# Reading a minibinder's interface with a Vibrio MmcQ/YjbR protein

The surface covered by the binder ran from the target's N-terminal strand, across the neighbouring strands, to one side of a helix. It was largely aliphatic and aromatic, with polar side chains interspersed and a histidine-bearing loop to one side. The target was an MmcQ/YjbR family DNA-binding protein from an unclassified Vibrio, possibly just one domain of it.

Target sequence: DALVFKGKGKMFAISAERGGREYVSVKVKPEDGEVLTSQFIDITPGYHLNKRHWVTVYFNGDAEDGLIQDLCERSYDLVVAKLPKAQRTLLGH

The starting minibinder had 63 residues: PPPFRLPEGVPLTLALIREFLTRLIGPDGRIIRFSDEEIRRARAAAGPNPSPVEERLSDAADQ

The two are predicted to dock like this:
């Protein structure tokens, strides 16, 4: 099964398993995605997603868990930045 | 404020990342489950150039 996570109506993360490897796919700025996929064997262009705006990060590979957590947070921030700040603050109460 | 931190010293799993993501989105977020059949159907519909599976998954989630 795959679980899709939406923040404020926008998809920002997909968690699933493929071929025995667990992964999360997240949104990135295209320039960051290019760097990440070039630096890490286990970060690849988005699996079945727009390869310019998504990367797939396989668990327990050469990307550390802290980086994976950071990428999830960055993806969430990218999608919620389209909401007014006042609306975000109100919902955070 | 930073969200839930992934535990150190244990292998990352889908259960751990999903717990983290659940806390990250908070009560106003949505989690949509897709079965293996739904994913397979979305991939088959995309053909050899699987452009936005995101779009097909999002469409199924709205039903």
């Amino acid at each position: 099964d795959a679980l899709v996570f939406k923040g404020k109506g926008k998809m920002f993360a997909i968690s699933a398993e493929r071929g025995g490897r667990e992964y999360v796919s997240v949104k990135v700025k295209p320039e960051d995605g290019e760097v990440l996929t070039s630096q890490f064997i286990d970060i690849t262009p988005g699996y079945h997603l727009n390869k310019r705006h998504w990367v797939t990060v396989y668990f327990n590979g050469d990307a550390e868990d802290g980086l994976i957590q950071d990428l999830c947070e960055r993806s969430y921030d990218l999608v919620v930045a389209k909401l007014p700040k006042a609306q975000r603050t109100l919902l955070g109460h | 404020p930073p969200p839930f931190r992934l535990p150190e010293g244990v292998p990352l799993t889908l259960a751990l990342i999903r717990e983290f993501l659940t806390r990250l989105i908070g009560p106003d977020g949505r989690i949509i489950r897709f079965s293996d059949e739904e994913i397979r159907r979305a991939r088959a519909a995309a053909g050899p150039n699987p452009s936005p599976v995101e779009e097909r998954l999002s469409d199924a989630a709205d039903q």

The binder's first helix lay against the target's strands and helix, its strand paired with target Ala2, Val4 and Lys6, and its later helices reached target Met11 and His48. Each step modified the best design so far, called the working design. Every structure and binding outcome here was computed, and none was measured.

## Step 1: L12Y

The binder with L12Y was expected to bind about as avidly as the starting design. Leu12, in a binder loop, rested against target Phe59, Asp65 and Ile68. Tyrosine kept those contacts and added hydrogen bonds to target Gln69 and the Asp65 backbone. Meanwhile, binder Phe4 lost its backbone hydrogen bond to target Gln69 and nearby packing thinned, perhaps cancelling the gain. Leucine stayed.

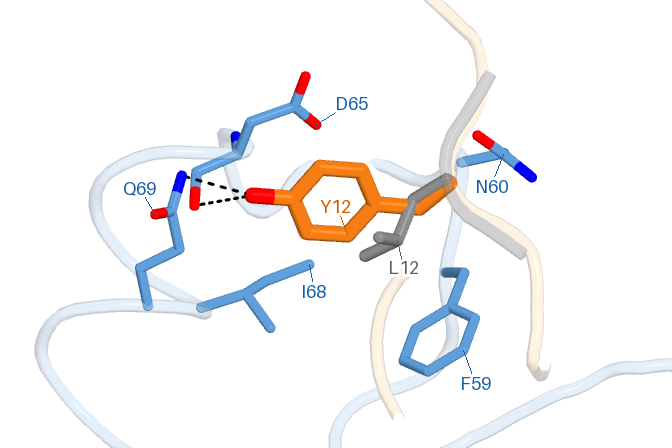
L12Y beside target Phe59, Asp65, Ile68 and Gln69, with the old side chain gray, the new one orange and target residues blue. Only one of the repeated predictions is pictured each time, with dashes for its possible hydrogen bonds; only those that persist from model to model count as bonds in the text.

## Step 2: L24I

With L24I, predicted binding stayed put. Leu24, on the binder's first helix, touched target Phe12, Glu73 and Tyr76. Isoleucine preserved these contacts and also reached target Cys72. The site apparently accepted either shape of this hydrophobic side chain, and the substitution was not carried forward.

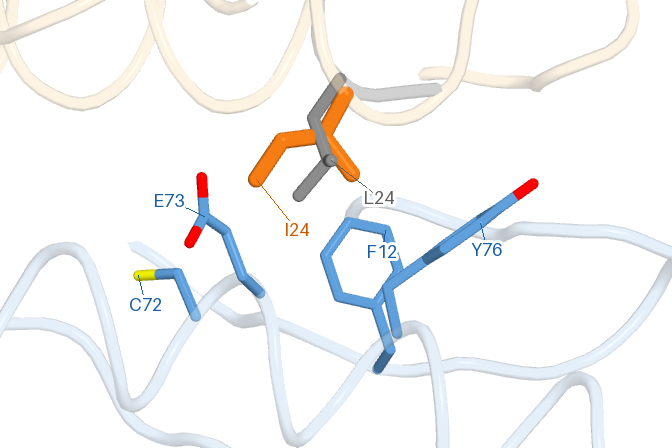
L24I with target Phe12, Cys72, Glu73 and Tyr76.

## Step 3: R43N

R43N yielded a binder predicted to grip about as firmly as the working design. Arg43 reached from the binder's second helix to target Tyr47 and His48, whereas the shorter asparagine made no lasting contact. The salt bridge from binder Asp62 to target Lys6 also disappeared, suggesting that these interactions contributed little overall. Arginine was retained.

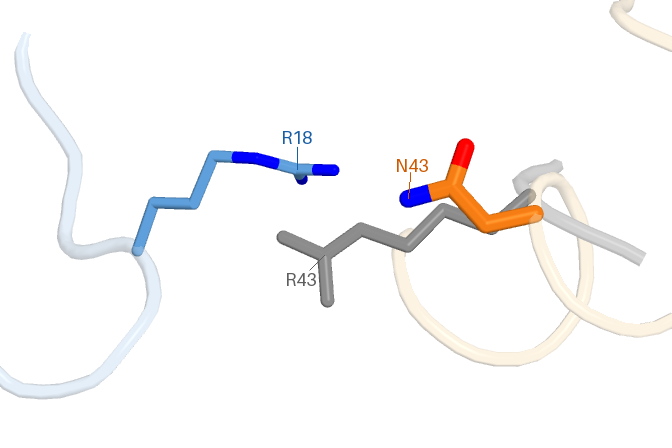
R43N near target Arg18, with the old binder superposed on the new pose.

## Step 4: I39V

For the I39V variant, computed affinity roughly matched the working design's. Ile39, also on the binder's second helix, leaned on target Ala2, which the smaller valine only grazed. That bit of packing seemed dispensable, but removing it brought no benefit, so isoleucine remained.

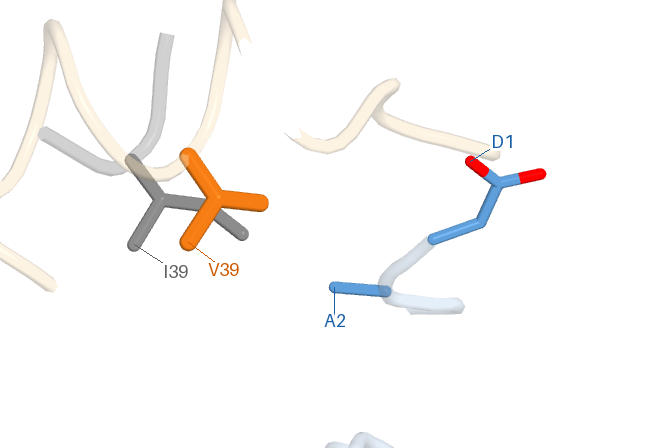
I39V beside target Asp1 and Ala2.

## Step 5: L12R/L21H/V53I

The binder with L12R/L21H/V53I was predicted to bind far less avidly than the working design. Binder Leu12 had covered target Phe59 and Ile68, binder Leu21 had sat among target Phe5, Phe12, Ala13 and Cys72, and binder Val53 had brushed target His48. The variant could not be placed reliably and was dropped. Putting polar groups on those hydrophobic patches was a plausible cause, though this step could not separate the substitutions.

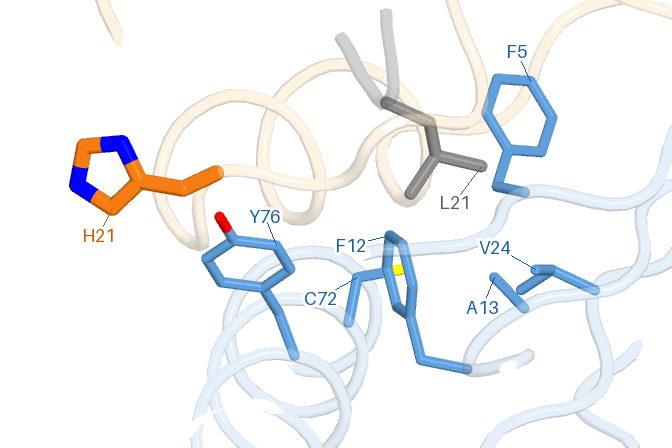
L21H overlaid on the earlier pose, among target Phe5, Phe12, Ala13 and Cys72.

## Step 6: F20H/L21F/R33I

With F20H/L21F/R33I, predicted binding went down. On the binder's first helix, His20 gave up phenylalanine's packing against target Gln69, Cys72 and Glu73, while Phe21 kept leucine's partners and added target Val24. On the binder's strand, Ile33 still touched target Leu3 but lost arginine's salt bridge to target Asp1. Either loss, or crowding by the larger Phe21, could have been responsible. None of the substitutions was kept.

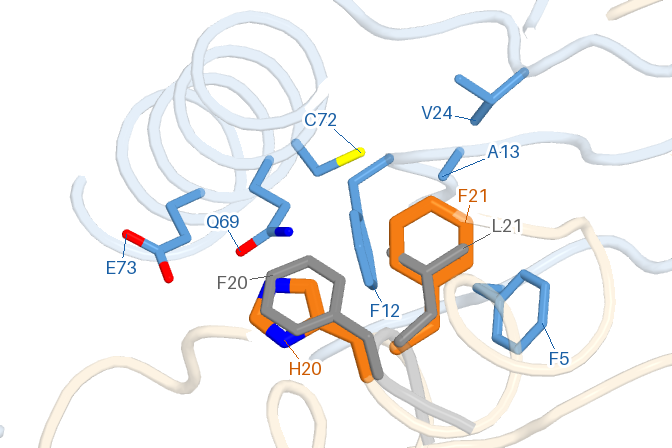
L21F and F20H with target Phe5, Phe12, Val24, Gln69, Cys72 and Glu73.

## Step 7: R30K

R30K gave a binder modelled to hold on about as firmly as the working design. This position on the binder's strand paired with target Lys6 through the main chain, and lysine did so just as arginine had. The side chain presumably mattered little in such a conservative exchange, and arginine stayed.

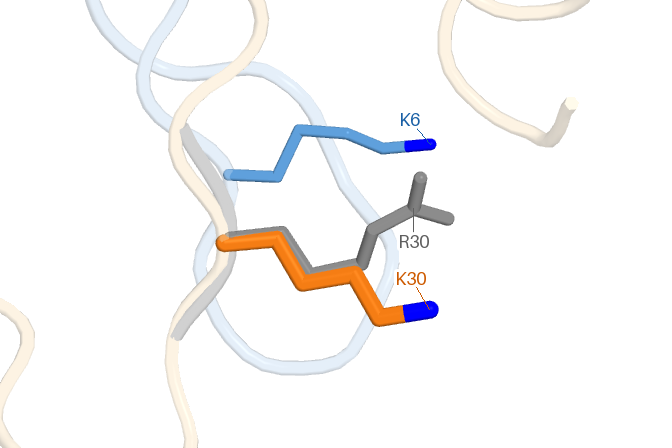
R30K opposite target Lys6.

## Step 8: E54F

For the E54F variant, predicted affinity increased over the working design's. Glu54, on the binder's third helix, had touched target Met11 and hydrogen-bonded to target Trp54. Phenylalanine instead settled among target Ala2, Ile14, His48 and Leu49, and its backbone bonded to that of His48. Binder Glu55 and Ser58 took up contact with target Met11.

A ring probably suited this largely nonpolar patch better than a carboxylate, which is costly to remove from water. E54F entered the working design.

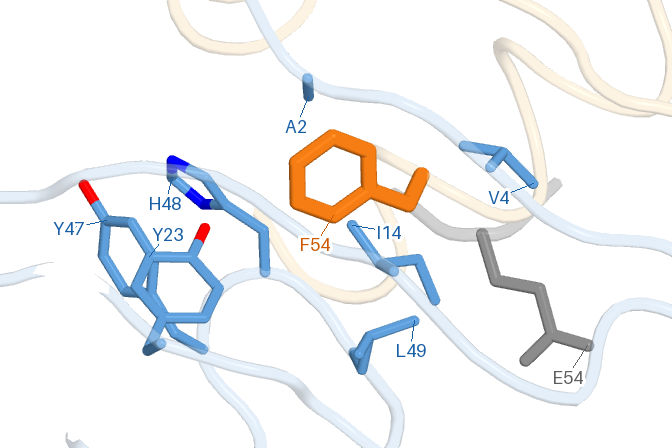
E54F among target Ala2, Ile14, His48 and Leu49.

## Step 9: T13F/I31M/F34T

The binder with T13F/I31M/F34T was expected to bind far less avidly than the working design. Binder Thr13, in a loop, had only skimmed target Glu22 and Phe59. On the binder's strand, Ile31 had lain against target Leu3 and Phe5, while Phe34 had paired with target Ala2 and covered Val4. No dependable pose emerged, and the variant was discarded. Disturbed strand packing was a reasonable suspicion, although no single substitution could be blamed.

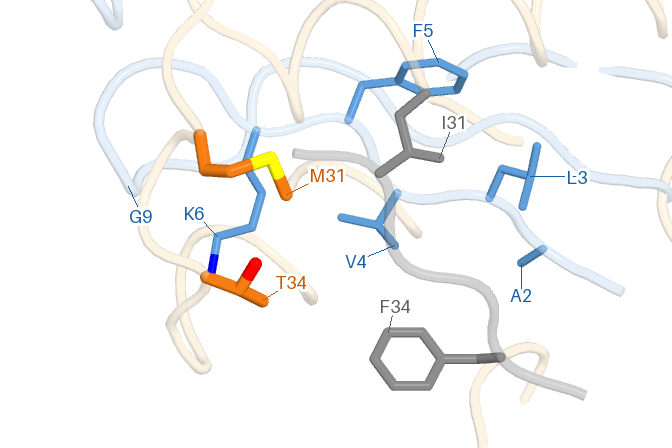
I31M and F34T overlaid on the earlier pose, along target Ala2, Leu3, Val4 and Phe5.

## Step 10: F34I

With F34I alone, predicted binding fell steeply, and the complex had no trustworthy arrangement. Isoleucine is hydrophobic, favors strands and could in principle make the same backbone bond to target Ala2. The result therefore suggested a need for the ring itself, either against target Val4 or in supporting the binder's own fold. Phenylalanine was retained.

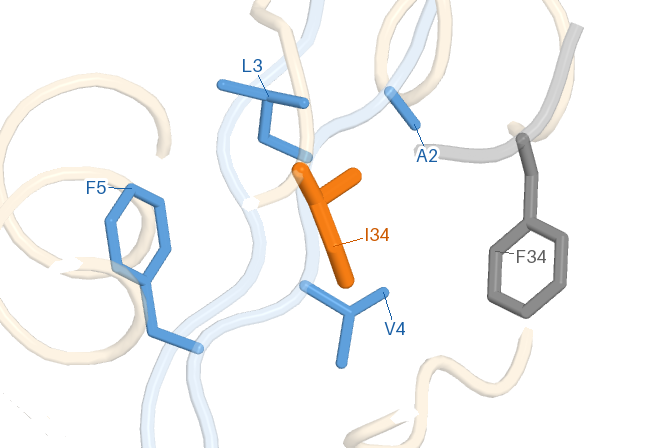
F34I overlaid on the earlier pose, beside target Ala2, Leu3, Val4 and Phe5.

## Step 11: F34R/E55L/D62M

F34R/E55L/D62M yielded a binder predicted to grip far less firmly than the working design. The pose shifted, taking binder Arg34 away from the target's strand to the fringe of target Gln69, Asp70 and Glu73. On the binder's third helix, Leu55 lost the contact with target Met11, and Met62 lost the salt bridge to target Lys6. New contacts with target Tyr76 and Asp77 evidently did not compensate. The result fitted a need for binder Phe34, without isolating it, and the set was rejected.

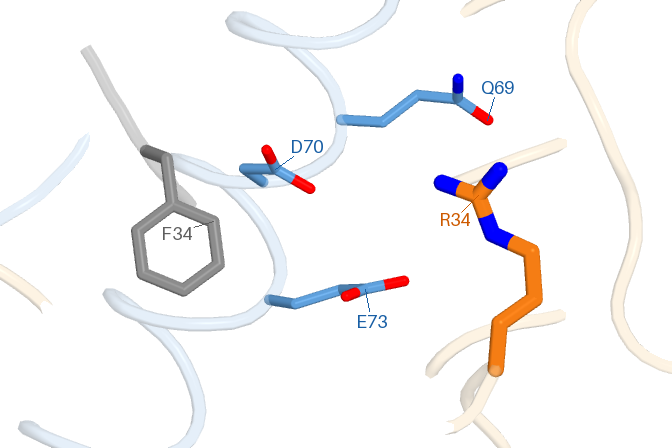
F34R near target Gln69, Asp70 and Glu73, with the old binder superposed on the new pose.

## Step 12: L21H

For the L21H variant, computed affinity dropped far below the working design's. Binder Leu21 had occupied the hydrophobic patch around target Phe5, Ala13 and Cys72, and with histidine the binder found no reliable placement. Burying polar ring nitrogens without partners was the likely penalty. This substitution could by itself have accounted for step 5, though that did not clear its companions. Leucine stayed.

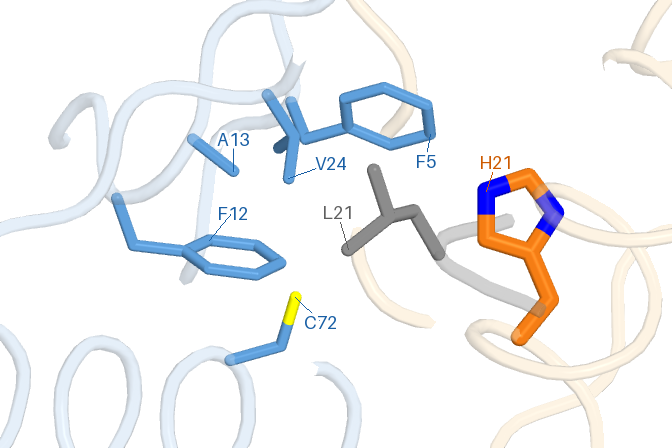
L21H with target Phe5, Phe12, Ala13, Val24 and Cys72.

## Step 13: F20Y

The binder with F20Y was predicted to bind about as avidly as the working design. The ring still lay against Gln69 and Glu73 on the target's helix, gaining a hydrogen bond to Glu73 while losing contact with Cys72. This looked like an even trade, and phenylalanine was kept.

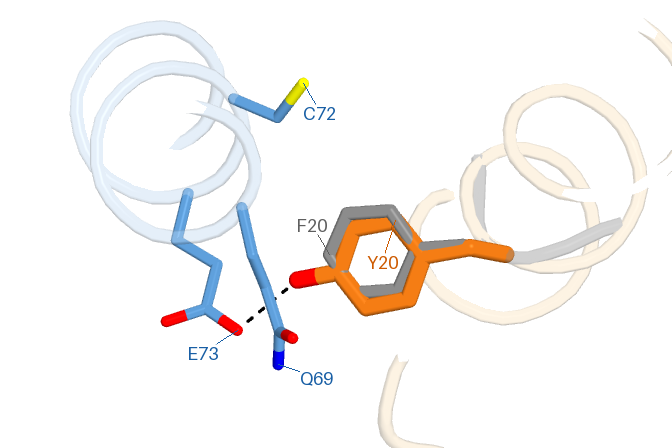
F20Y against target Gln69, Cys72 and Glu73.

## Step 14: I25V

With I25V, modelled binding was essentially unchanged. Ile25, at the end of the binder's first helix, touched target Phe5 and Phe12, whereas valine reached only Phe12. The position seemed to tolerate a smaller hydrophobic residue, but the working design kept isoleucine.

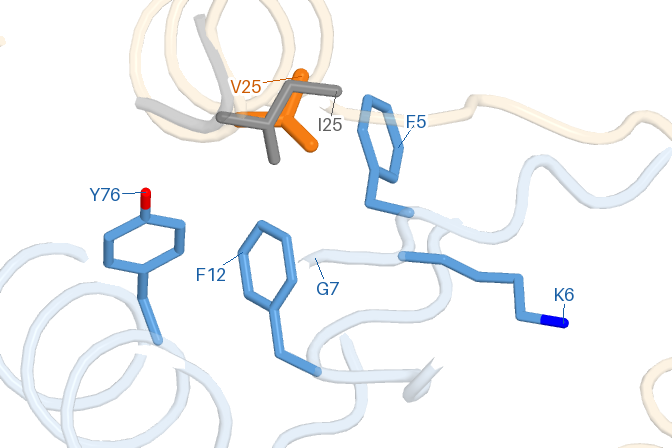
I25V near target Phe5, Phe12 and Tyr76.

## Step 15: R5I/R33H/F54L

R5I/R33H/F54L produced a binder expected to grip less firmly than the working design. Binder Ile5 lost arginine's glancing contact with target Gln69, and binder His33 replaced the salt bridge to target Asp1 with a hydrogen bond. Binder Leu54 held on to target Ile14, His48 and Leu49 but no longer reached Ala2. Weaker charge pairing and a less well filled patch could both have contributed, as could the loop change. The set was not adopted.

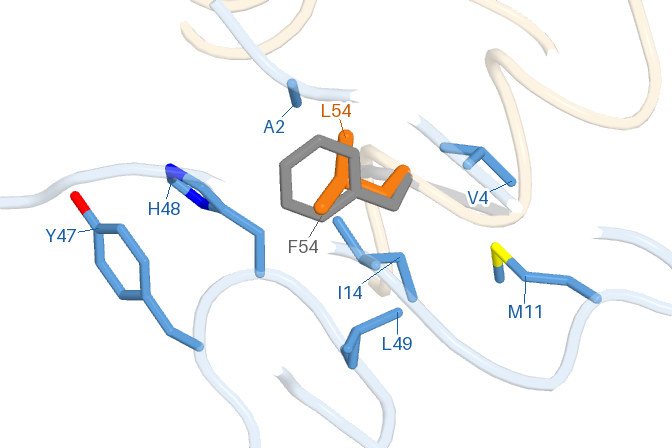
F54L among target Ala2, Ile14, His48 and Leu49.

## Step 16: R5Q

For the R5Q variant, predicted affinity decreased sharply relative to the working design, and the binder's position became uncertain. Arg5, in the binder's N-terminal loop, had scarcely met target Gln69, so the contacts did not explain the result. The preceding variant had also docked with isoleucine here, which argued against a strict need for positive charge. Arginine remained.

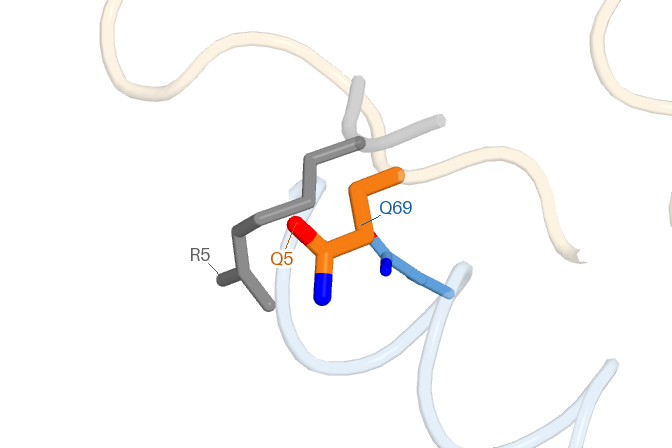
R5Q overlaid on the earlier pose, near target Gln69.

## Step 17: L6T

The binder with L6T was expected to bind far less avidly than the working design. Leu6, in the same binder loop, had packed against target Gln69 and hydrogen-bonded to it through the backbone. Threonine made no persistent contact, and binder Leu12 also lost its hold on target Phe59, Asn60 and Ile68. The larger, nonpolar Leu6 may have braced the whole loop, and it was kept.

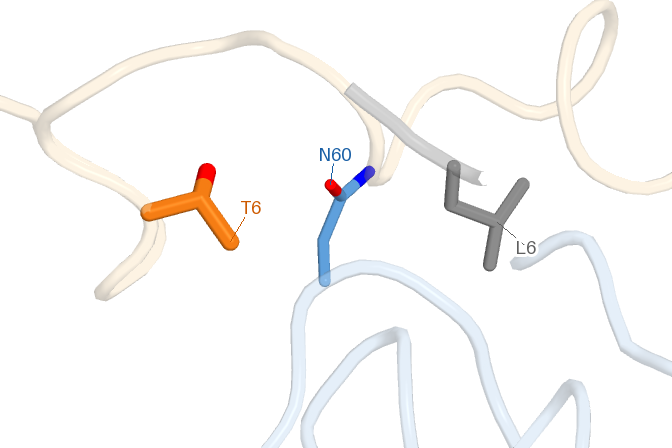
L6T with target Asn60, the old binder superposed on the new pose.

## Step 18: P52N

With P52N, predicted binding went up. Pro52, in the loop before the binder's third helix, had rested on target Leu49. Asparagine merely brushed target His48, but neighbouring binder Ser51 gained a main-chain hydrogen bond with target Asn50. Releasing proline's constraint may have let the backbone fit the target's loop better. P52N joined E54F in the working design.

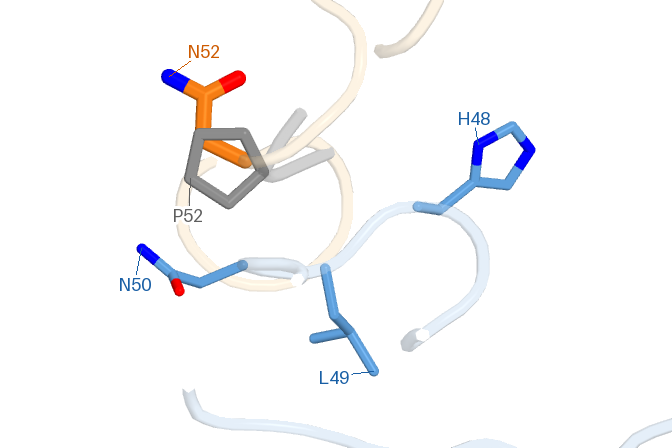
P52N beside target His48, Leu49 and Asn50.

## Step 19: P3F/I25M/P50D

P3F/I25M/P50D yielded a binder predicted to grip more firmly than the working design. Binder Phe3 and Asp50 replaced loop prolines that had hardly touched the target, and made no stable contacts themselves. Binder Met25 kept target Phe5 and Phe12 but not Tyr76, which isoleucine had touched in the working design.

Elsewhere, binder Ser51 traded its bond with target Asn50 for one to the Leu49 backbone, while binder Asn52 packed against target Asn50 and bonded to its backbone. A better-seated loop was one possible explanation, but no substitution could be credited alone. All were carried forward.

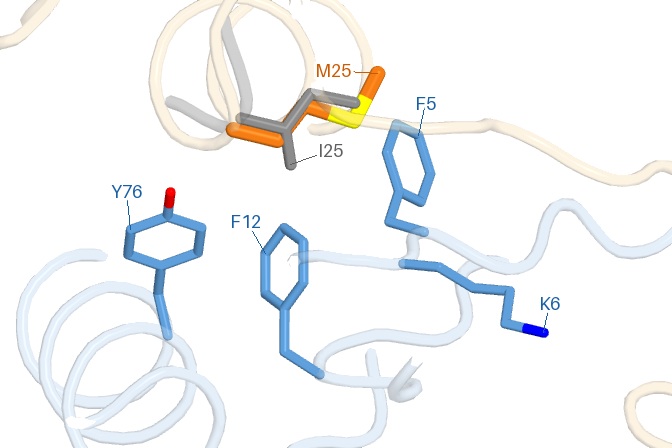
I25M with target Phe5, Lys6, Phe12 and Tyr76.

## What this target wants from a binder

The best design carried P3F/I25M/P50D/P52N/E54F. It had a confidently modelled interface and was predicted to bind far better than the start.

Final sequence: PPFFRLPEGVPLTLALIREFLTRLMGPDGRIIRFSDEEIRRARAAAGPNDSNVFERLSDAADQ

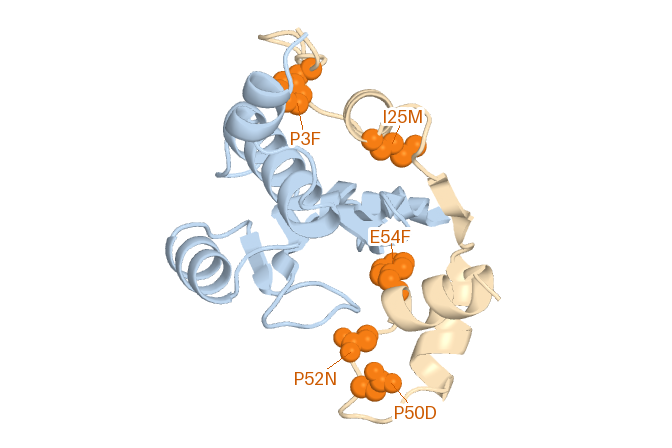
The final complex, with the target pale blue, the binder pale orange and side chains that differ from the start as orange spheres.

The predictions favored a hydrophobic face on the binder's first helix, with Leu21 against target Phe5, Ala13 and Cys72, phenylalanine or tyrosine at binder position 20, and nonpolar residues at 24 and 25. They also favored a binder strand paired with target Ala2, Val4 and Lys6, carrying Phe34 and, less certainly, Arg33 opposite target Asp1. The binder's N-terminal loop did best with Arg5 and Leu6 intact, and accepted leucine or tyrosine at position 12.

The predicted gains traceable to single substitutions lay around target His48 to Asn50. There, binder Phe54 filled the patch between target Ala2, Ile14 and Leu49, and asparagine in place of binder Pro52 accompanied new backbone bonding between the loops. The changes to avoid, by these predictions, were a polar ring at binder position 21, loss of the aromatic ring at 34, threonine at 6 and glutamine at 5. Extra hydrogen bonds to the target's helix, or shorter side chains at binder positions 39 and 43, made little difference.